# Fitting a helical minibinder to a HEPN domain protein

The target was a HEPN domain-containing protein from Pseudomonadota, possibly just one domain of it.

Target sequence: MSKGRKIAACLELAEGCAHDARLLIGAASRNAAYLASQAAEHIITAVATSEDIHIERKDAHQLDTIIRRLPPEHPDHAMLTSISFLEAYSTSYRYGTPTGRVPISPPMDRVAAALERIDTLITELRRHFAIEEGGGTARNVAPRR

Starting binder, 63 residues: MPTIDELERRLSETLAAMKALIAERNASGGEEDDEDFYREYDSLEAIAKELARQIAQMLREQQ

A model of the two together, with the target as the first chain:
């Protein structure tokens, strides 16, 4: 898969996960944070792809680890960091528990705030990467600076 | 036909099973190329994603 198609596909998946997470918030579902974490993971994958960062399988769900590999002055660094707490609600290899206990779900307001940041990121990244409405590829794959 | 509450319970249990699988691998000093671990992880992840999709679909139909 080309770099441009991968970036566009990741952002499409992020949008779908974010939409579903909002449905679950409306139902007061404790699993809304899981879907929000998947949206964040897809966004971070899109950004890493544009930076030519290869994500090894051991790191695939470790958002803060991937974010630290971005250039330190990357324009999205602060916003990506602000949503990285969501990795605790995914199935990150760092957060295994012997009993399978998951962390207490964050307040729904915190999940909703993270989803607003996710929406902002999707919009700005689609604009930067020149992804047409309904388009399946990014026509600009240059890293954001 | 399962209820949304039942699907939510199943999703939470699937995520818990994934965390238990991860803890077992980490306690045993897991190898990066552990094919059995990745196969089980991927199977559970697919179940979690399908359950999340079903919950979201049922919530849309309630609108």

The site on the target comprised a helical face from Asp20 to Leu35, a patch around Arg57 and His61, and a long loop from Ser90 to Pro103. The binder laid two helices across it. Structures and outcomes alike were computed, and none came from an assay.

Each variant was made from, and compared with, the best design so far, called the template. All replacements were in the binder, and residues below are the binder's unless marked as the target's.

## The second helix and the Asn31 patch

The first variant combined p.Tyr38Gln and p.Ile55Leu. Tyr38 had rested against target Arg57 and Tyr93, and Ile55 against target Leu24. Per the model, the pair probably lowered affinity substantially. Gln38 hydrogen-bonded to both old partners and Leu55 kept its contact, but Ala16 and Lys19 lost contacts with the target loop. Polar bonds may have been a poor substitute for aromatic packing.

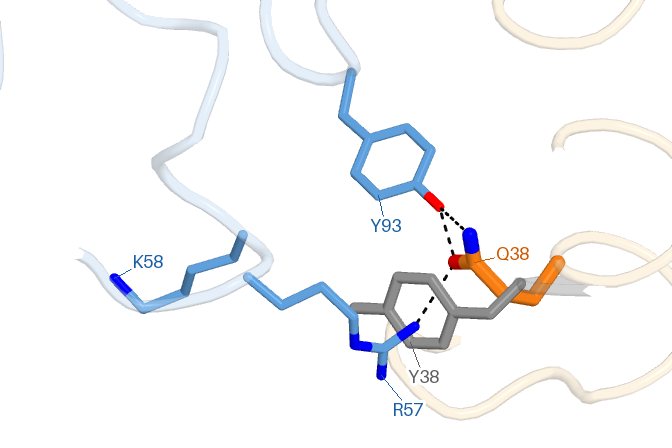
The p.Tyr38Gln replacement, old side chain gray and new orange, with target Arg57, Lys58 and Tyr93 in blue. Dashes in these pictures mark polar contacts in a single prediction; the text goes by what most predictions agree on, which may be fewer bonds.

Next came p.Leu11Lys and p.Glu32Asp. Leu11 had packed against target Asn31, while Glu32, in the binder's loop, had no regular partner. The prediction was a severe impairment. The variant could not be placed confidently, perhaps because lysine brought a charge into a sheltered spot.

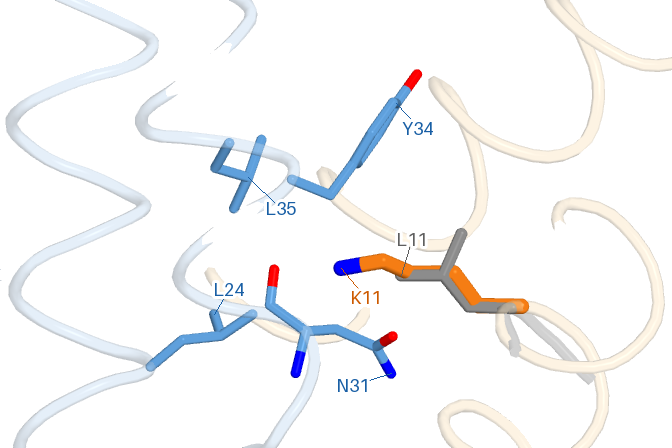
The p.Leu11Lys replacement, overlaid on the template's pose, with target Leu24, Asn31, Tyr34 and Leu35.

The pair p.Ser12Thr and p.Asp42Glu altered a serine hydrogen-bonded to target Arg30 and Asn31, and an aspartate salt-bridged to target Arg57. Relative to the template, it strengthened the predicted association, and both replacements were carried forward. Thr12 kept only the bond to target Asn31, while Glu42 retained the bridge and Glu35 formed another to the same arginine. That acidic cluster plausibly helped, though neither replacement was tested alone.

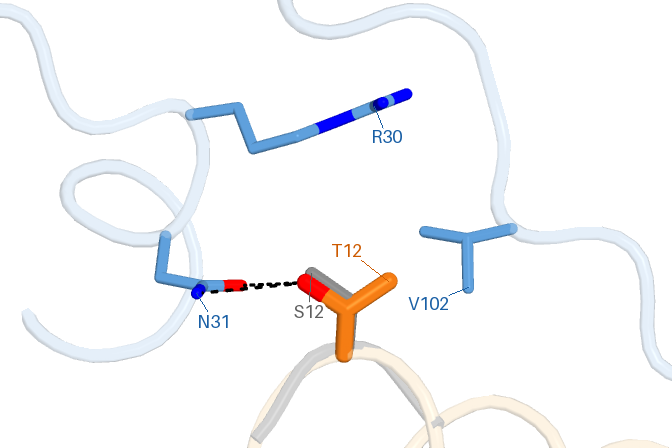
The p.Ser12Thr replacement beside target Arg30, Asn31 and Val102.

## The binder's C-terminal end

Before p.Ala20Met and p.Leu59Arg, Ala20 had only grazed the target loop, whereas Leu59 had nestled among target Leu23, Leu24 and Ala27. The computed binding call was a large loss. No reliable pose emerged. Arginine seemed ill suited to that nonpolar patch, although methionine could also have crowded the loop.

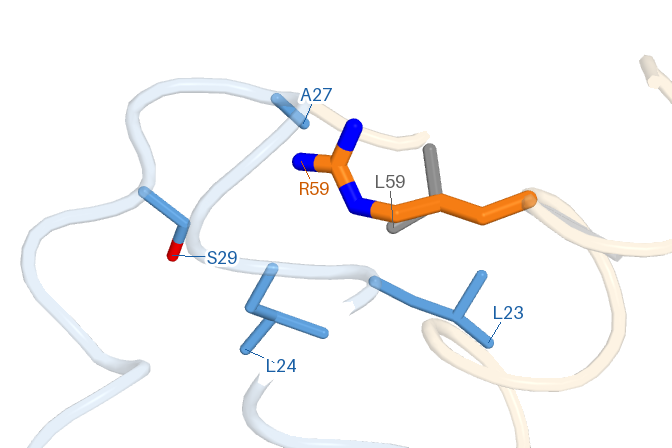
The p.Leu59Arg replacement, overlaid on the template's pose, with target Leu23, Leu24 and Ala27.

Another variant carried p.Glu32Arg and p.Arg60Asn. Glu32 by now lay against target Lys58, and Arg60 formed a salt bridge with target Asp20 while touching target Leu23. Modelled affinity fell sharply. The binder's placement was uncertain, but both changes looked electrostatically costly: one put a positive charge near lysine, and the other removed an ion pair.

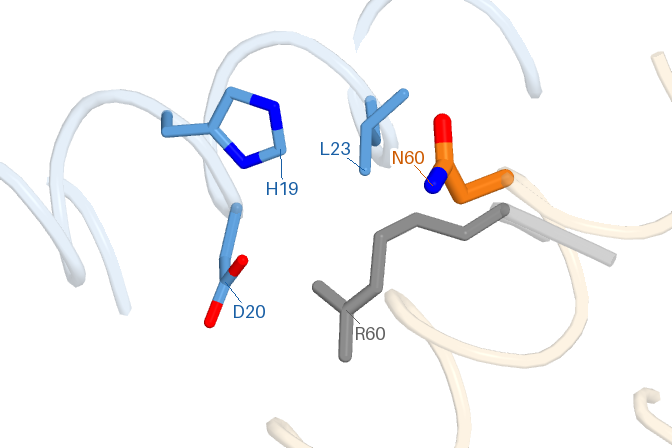
The p.Arg60Asn replacement near target His19, Asp20 and Leu23.

## The first helix and the target's long loop

With p.Ile22Thr came the reversion p.Glu42Asp. Ile22 had contacted target Tyr93 and Gly96, and Glu42 target Arg57. The prediction was a probable wash, so the template stood. Thr22 still touched target Tyr93, but Asp42 had no steady partner and other loop contacts dropped away. The contacts did not explain why this cost so little.

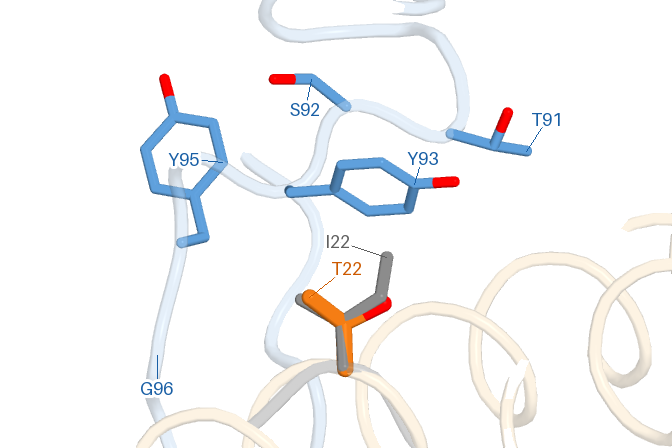
The p.Ile22Thr replacement with target Thr91, Tyr93, Tyr95 and Gly96.

Then came p.Glu8Ser and p.Lys19Asp. Glu8 had hydrogen-bonded to target Ser29 and Asn31. Lys19 had bonded to the target backbone at Ser90 and Thr97 and leaned on target Val102 and Pro103. Against the template, the predicted association weakened greatly. No dependable pose was found. Aspartate could not donate hydrogen bonds to backbone carbonyls as lysine could, which offered one explanation.

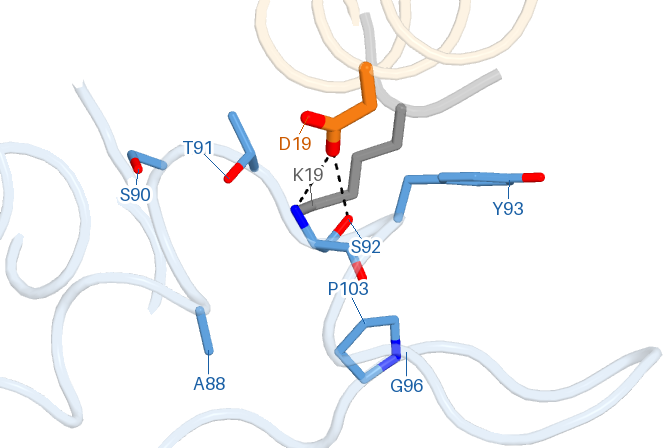
The p.Lys19Asp replacement amid target Ala88, Ser90, Gly96 and Pro103.

The same positions, with the same original partners, then received p.Glu8Asn and p.Lys19Arg. The computed binding call was a loss. Asn8 preserved the hydrogen bonds and Arg19 reached the target backbone at Tyr89 and Ser90, but loop packing by residues 16, 19 and 23 diminished. Positive charge alone was apparently insufficient, and arginine's broader tip may have fitted poorly.

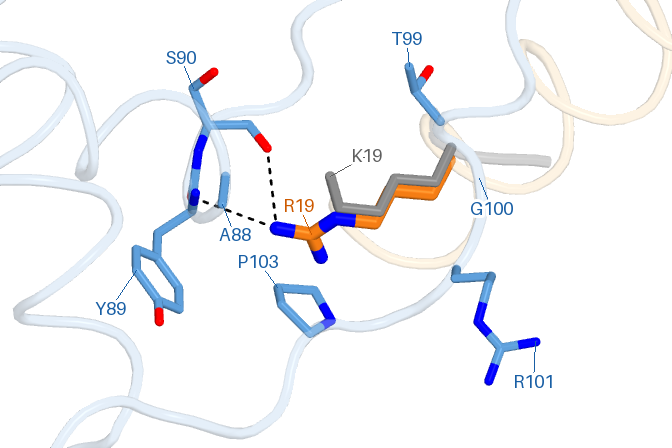
The p.Lys19Arg replacement with target Tyr89, Ser90, Gly100 and Pro103.

The pair p.Leu15Trp and p.Glu35Ser changed a leucine lying on target Tyr34 and a glutamate paired with target Arg57. Per the model, it probably cut affinity steeply. Without a trustworthy pose, crowding by tryptophan and loss of the salt bridge both remained possible causes.

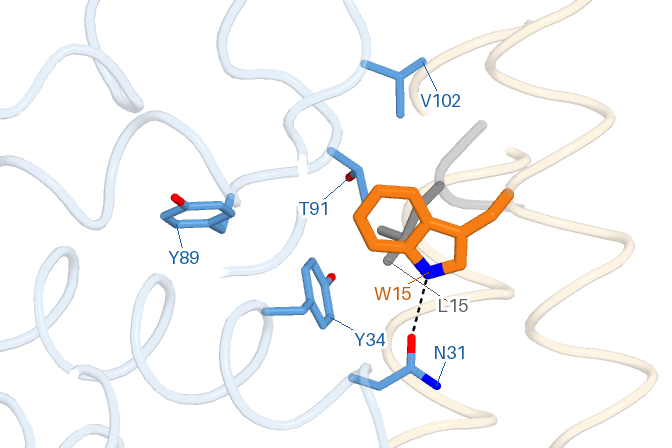
The p.Leu15Trp replacement among target Asn31, Tyr34, Thr91 and Val102.

In p.Ala23Glu with p.Glu35Ile, that bridging glutamate changed alongside an alanine that had sat against target Gly96, Thr97 and Pro98. A major impairment was predicted. The complex could not be modelled confidently. The bridge was again unavailable, and a long side chain at 23 may have added strain.

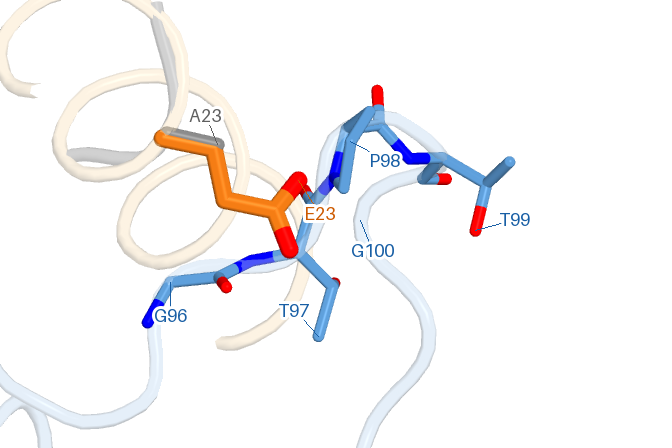
The p.Ala23Glu replacement, overlaid on the template's pose, with target Gly96, Thr97 and Pro98.

## Around target His61

The next variant joined p.Glu8Asp with p.Tyr41Phe. Glu8 had bonded to target Ser29 and Asn31. Tyr41 had packed against target His61, Thr91 and Tyr93, hydrogen-bonding to the histidine and threonine. The modelled association strengthened, and this variant became the template. Asp8 kept the bonds, Phe41 kept the packing, and Glu45 now hydrogen-bonded to target His61. Removing the hydroxyl may have freed the histidine for Glu45, though Asp8 could also have contributed.

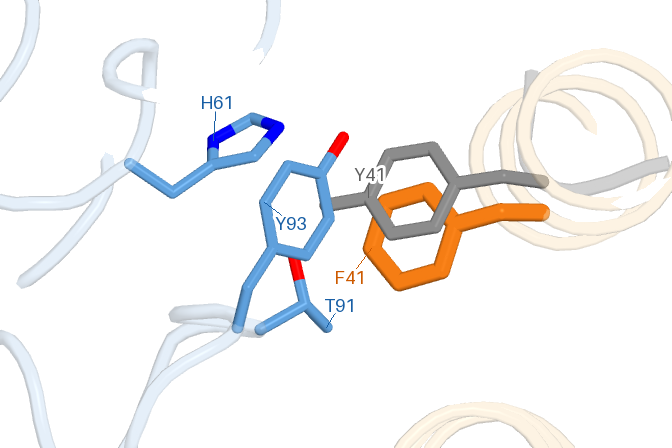
The p.Tyr41Phe replacement against target His61, Thr91 and Tyr93.

The replacements p.Glu45Phe and p.Leu59Met then altered that histidine's new partner and the leucine on target Leu23, Leu24 and Ala27. The predicted binding call was a heavy loss. No convincing pose resulted. Phenylalanine could not supply the hydrogen bond, and flexible methionine may have packed less well than branched leucine.

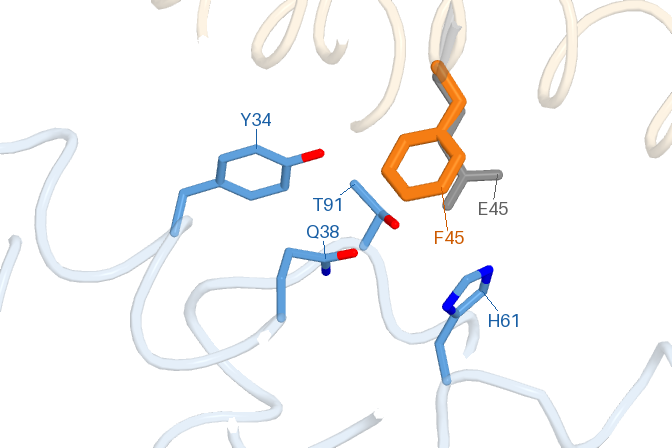
The p.Glu45Phe replacement, overlaid on the template's pose, with target Tyr34, Gln38, His61 and Thr91.

For p.Arg9Gln and p.Glu45Asp, the only steady contact at stake was that of Glu45 with target His61. Per the model, affinity probably did not change, and the template was retained. Gln9 stayed unengaged, and Asp45 merely brushed target Tyr34, His61 and Thr91. The hydrogen bond thus looked dispensable, suggesting that the previous variant suffered instead from phenylalanine's bulk or from Met59.

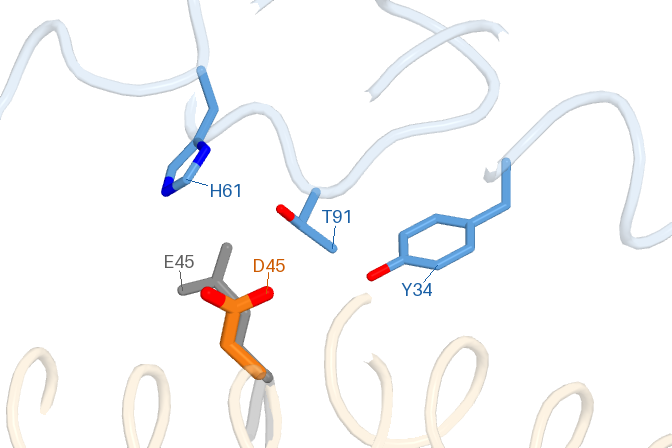
The p.Glu45Asp replacement near target Tyr34, His61 and Thr91.

## The loop's rim and the target's helical face

The pair p.Ala23Asp and p.Glu32Asp replaced residues touching target Gly96 and Lys58, respectively. The prediction was roughly a draw, and neither was adopted. Asp32 kept its contact, Asp23 only skimmed target Tyr95, and Ile22 parted from target Gly96. This tolerance, although on a newer template, pointed toward Lys11 and Ile35 as the likelier liabilities in their earlier pairs.

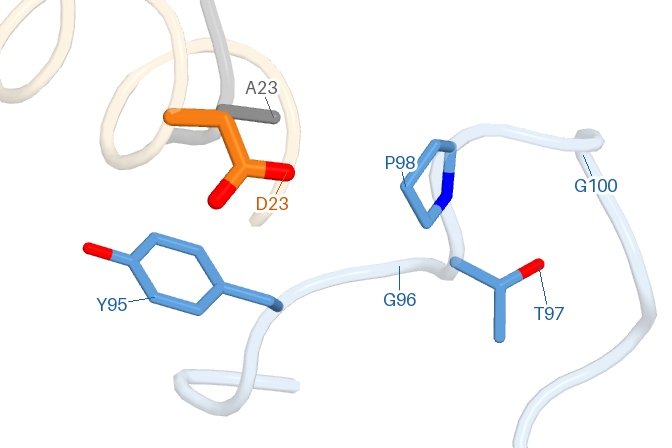
The p.Ala23Asp replacement beside target Tyr95, Gly96 and Pro98.

Tyrosines entered through p.Asp8Tyr and p.Glu42Tyr, where Asp8 had bonded to target Ser29 and Asn31 and Glu42 had paired with target Arg57. Relative to the template, the predicted association was far weaker. The pose was unresolved, but a large ring probably suited the polar niche at 8 badly, and the acidic cluster also lost a charge.

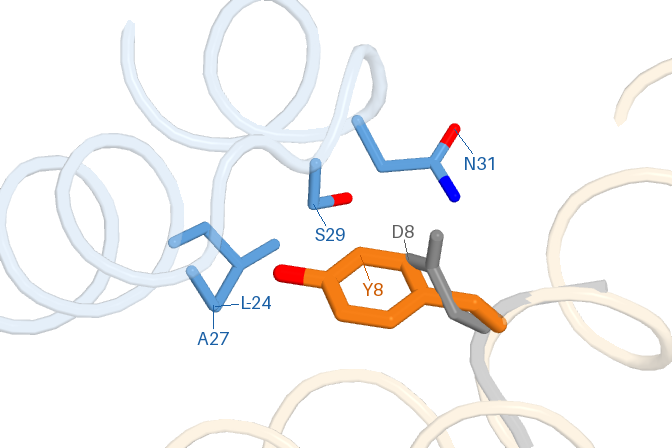
The p.Asp8Tyr replacement, overlaid on the template's pose, with target Ala27, Ser29 and Asn31.

With p.Ala16Lys and p.Ala52Thr, larger side chains replaced alanines that had grazed target Val102 and rested on target Leu35, respectively. The modelled binding call was a loss. Lys16 reached target Gly100 and Thr52 kept its partner, but Glu45 let go of target His61, and Ile55 of target Leu24. The added bulk may have nudged the second helix outward.

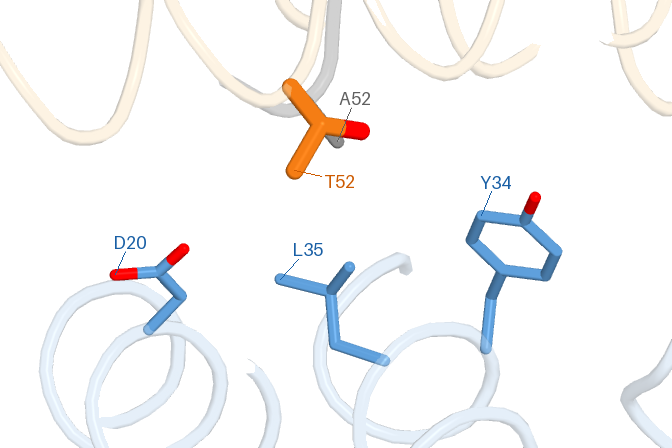
The p.Ala52Thr replacement with target Asp20, Tyr34 and Leu35.

The replacements p.Asp8Ser and p.Leu11Ala trimmed residues that met target Asn31, by hydrogen bonding and packing respectively. Computed affinity dropped a long way. The binder found no well-defined position, possibly because the smaller side chains no longer enclosed that asparagine.

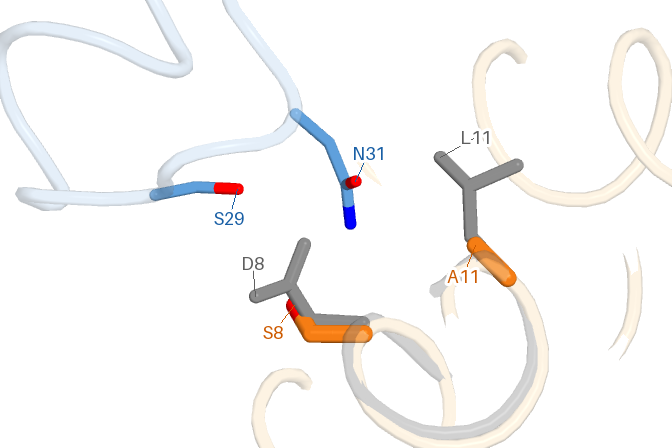
The p.Asp8Ser and p.Leu11Ala replacements, overlaid on the template's pose, with target Ser29 and Asn31.

## The whole interface

The best design carried p.Glu8Asp, p.Ser12Thr, p.Tyr41Phe and p.Asp42Glu. It was predicted to bind far better than the start, with a confidently modelled interface.

Final binder: MPTIDELDRRLTETLAAMKALIAERNASGGEEDDEDFYREFESLEAIAKELARQIAQMLREQQ

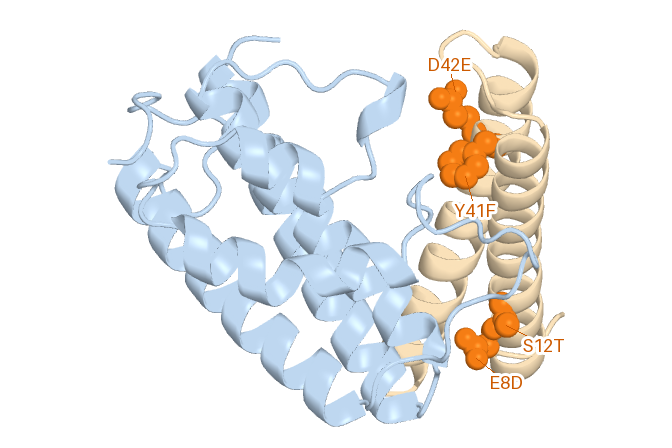
The final complex, target pale blue and binder pale orange, with side chains that differ from the start as orange spheres.

Along the first helix, the predictions favored a compact hydrogen-bonding acid at 8, with Leu11 and Thr12, around target Asn31. They also favored leucine at 15 on target Tyr34 and lysine at 19 against the target loop's backbone.

Along the second helix, they favored aromatic rings at 38 and 41 beside target Tyr93, and glutamates at 35 and 42 around target Arg57. Nonpolar Ala52, Ile55 and Leu59 suited the target's leucine-rich face, with Arg60 meeting target Asp20. Positions 9, 22, 23, 32 and 45 tolerated some change.

Because replacements came in pairs, each preference remained an inference. With that caveat, the predictions argued against positive charge at 11 or 59, large rings at 8, 15 or 45, extra bulk at 16 and 52, and giving up Lys19, Glu35 or Arg60.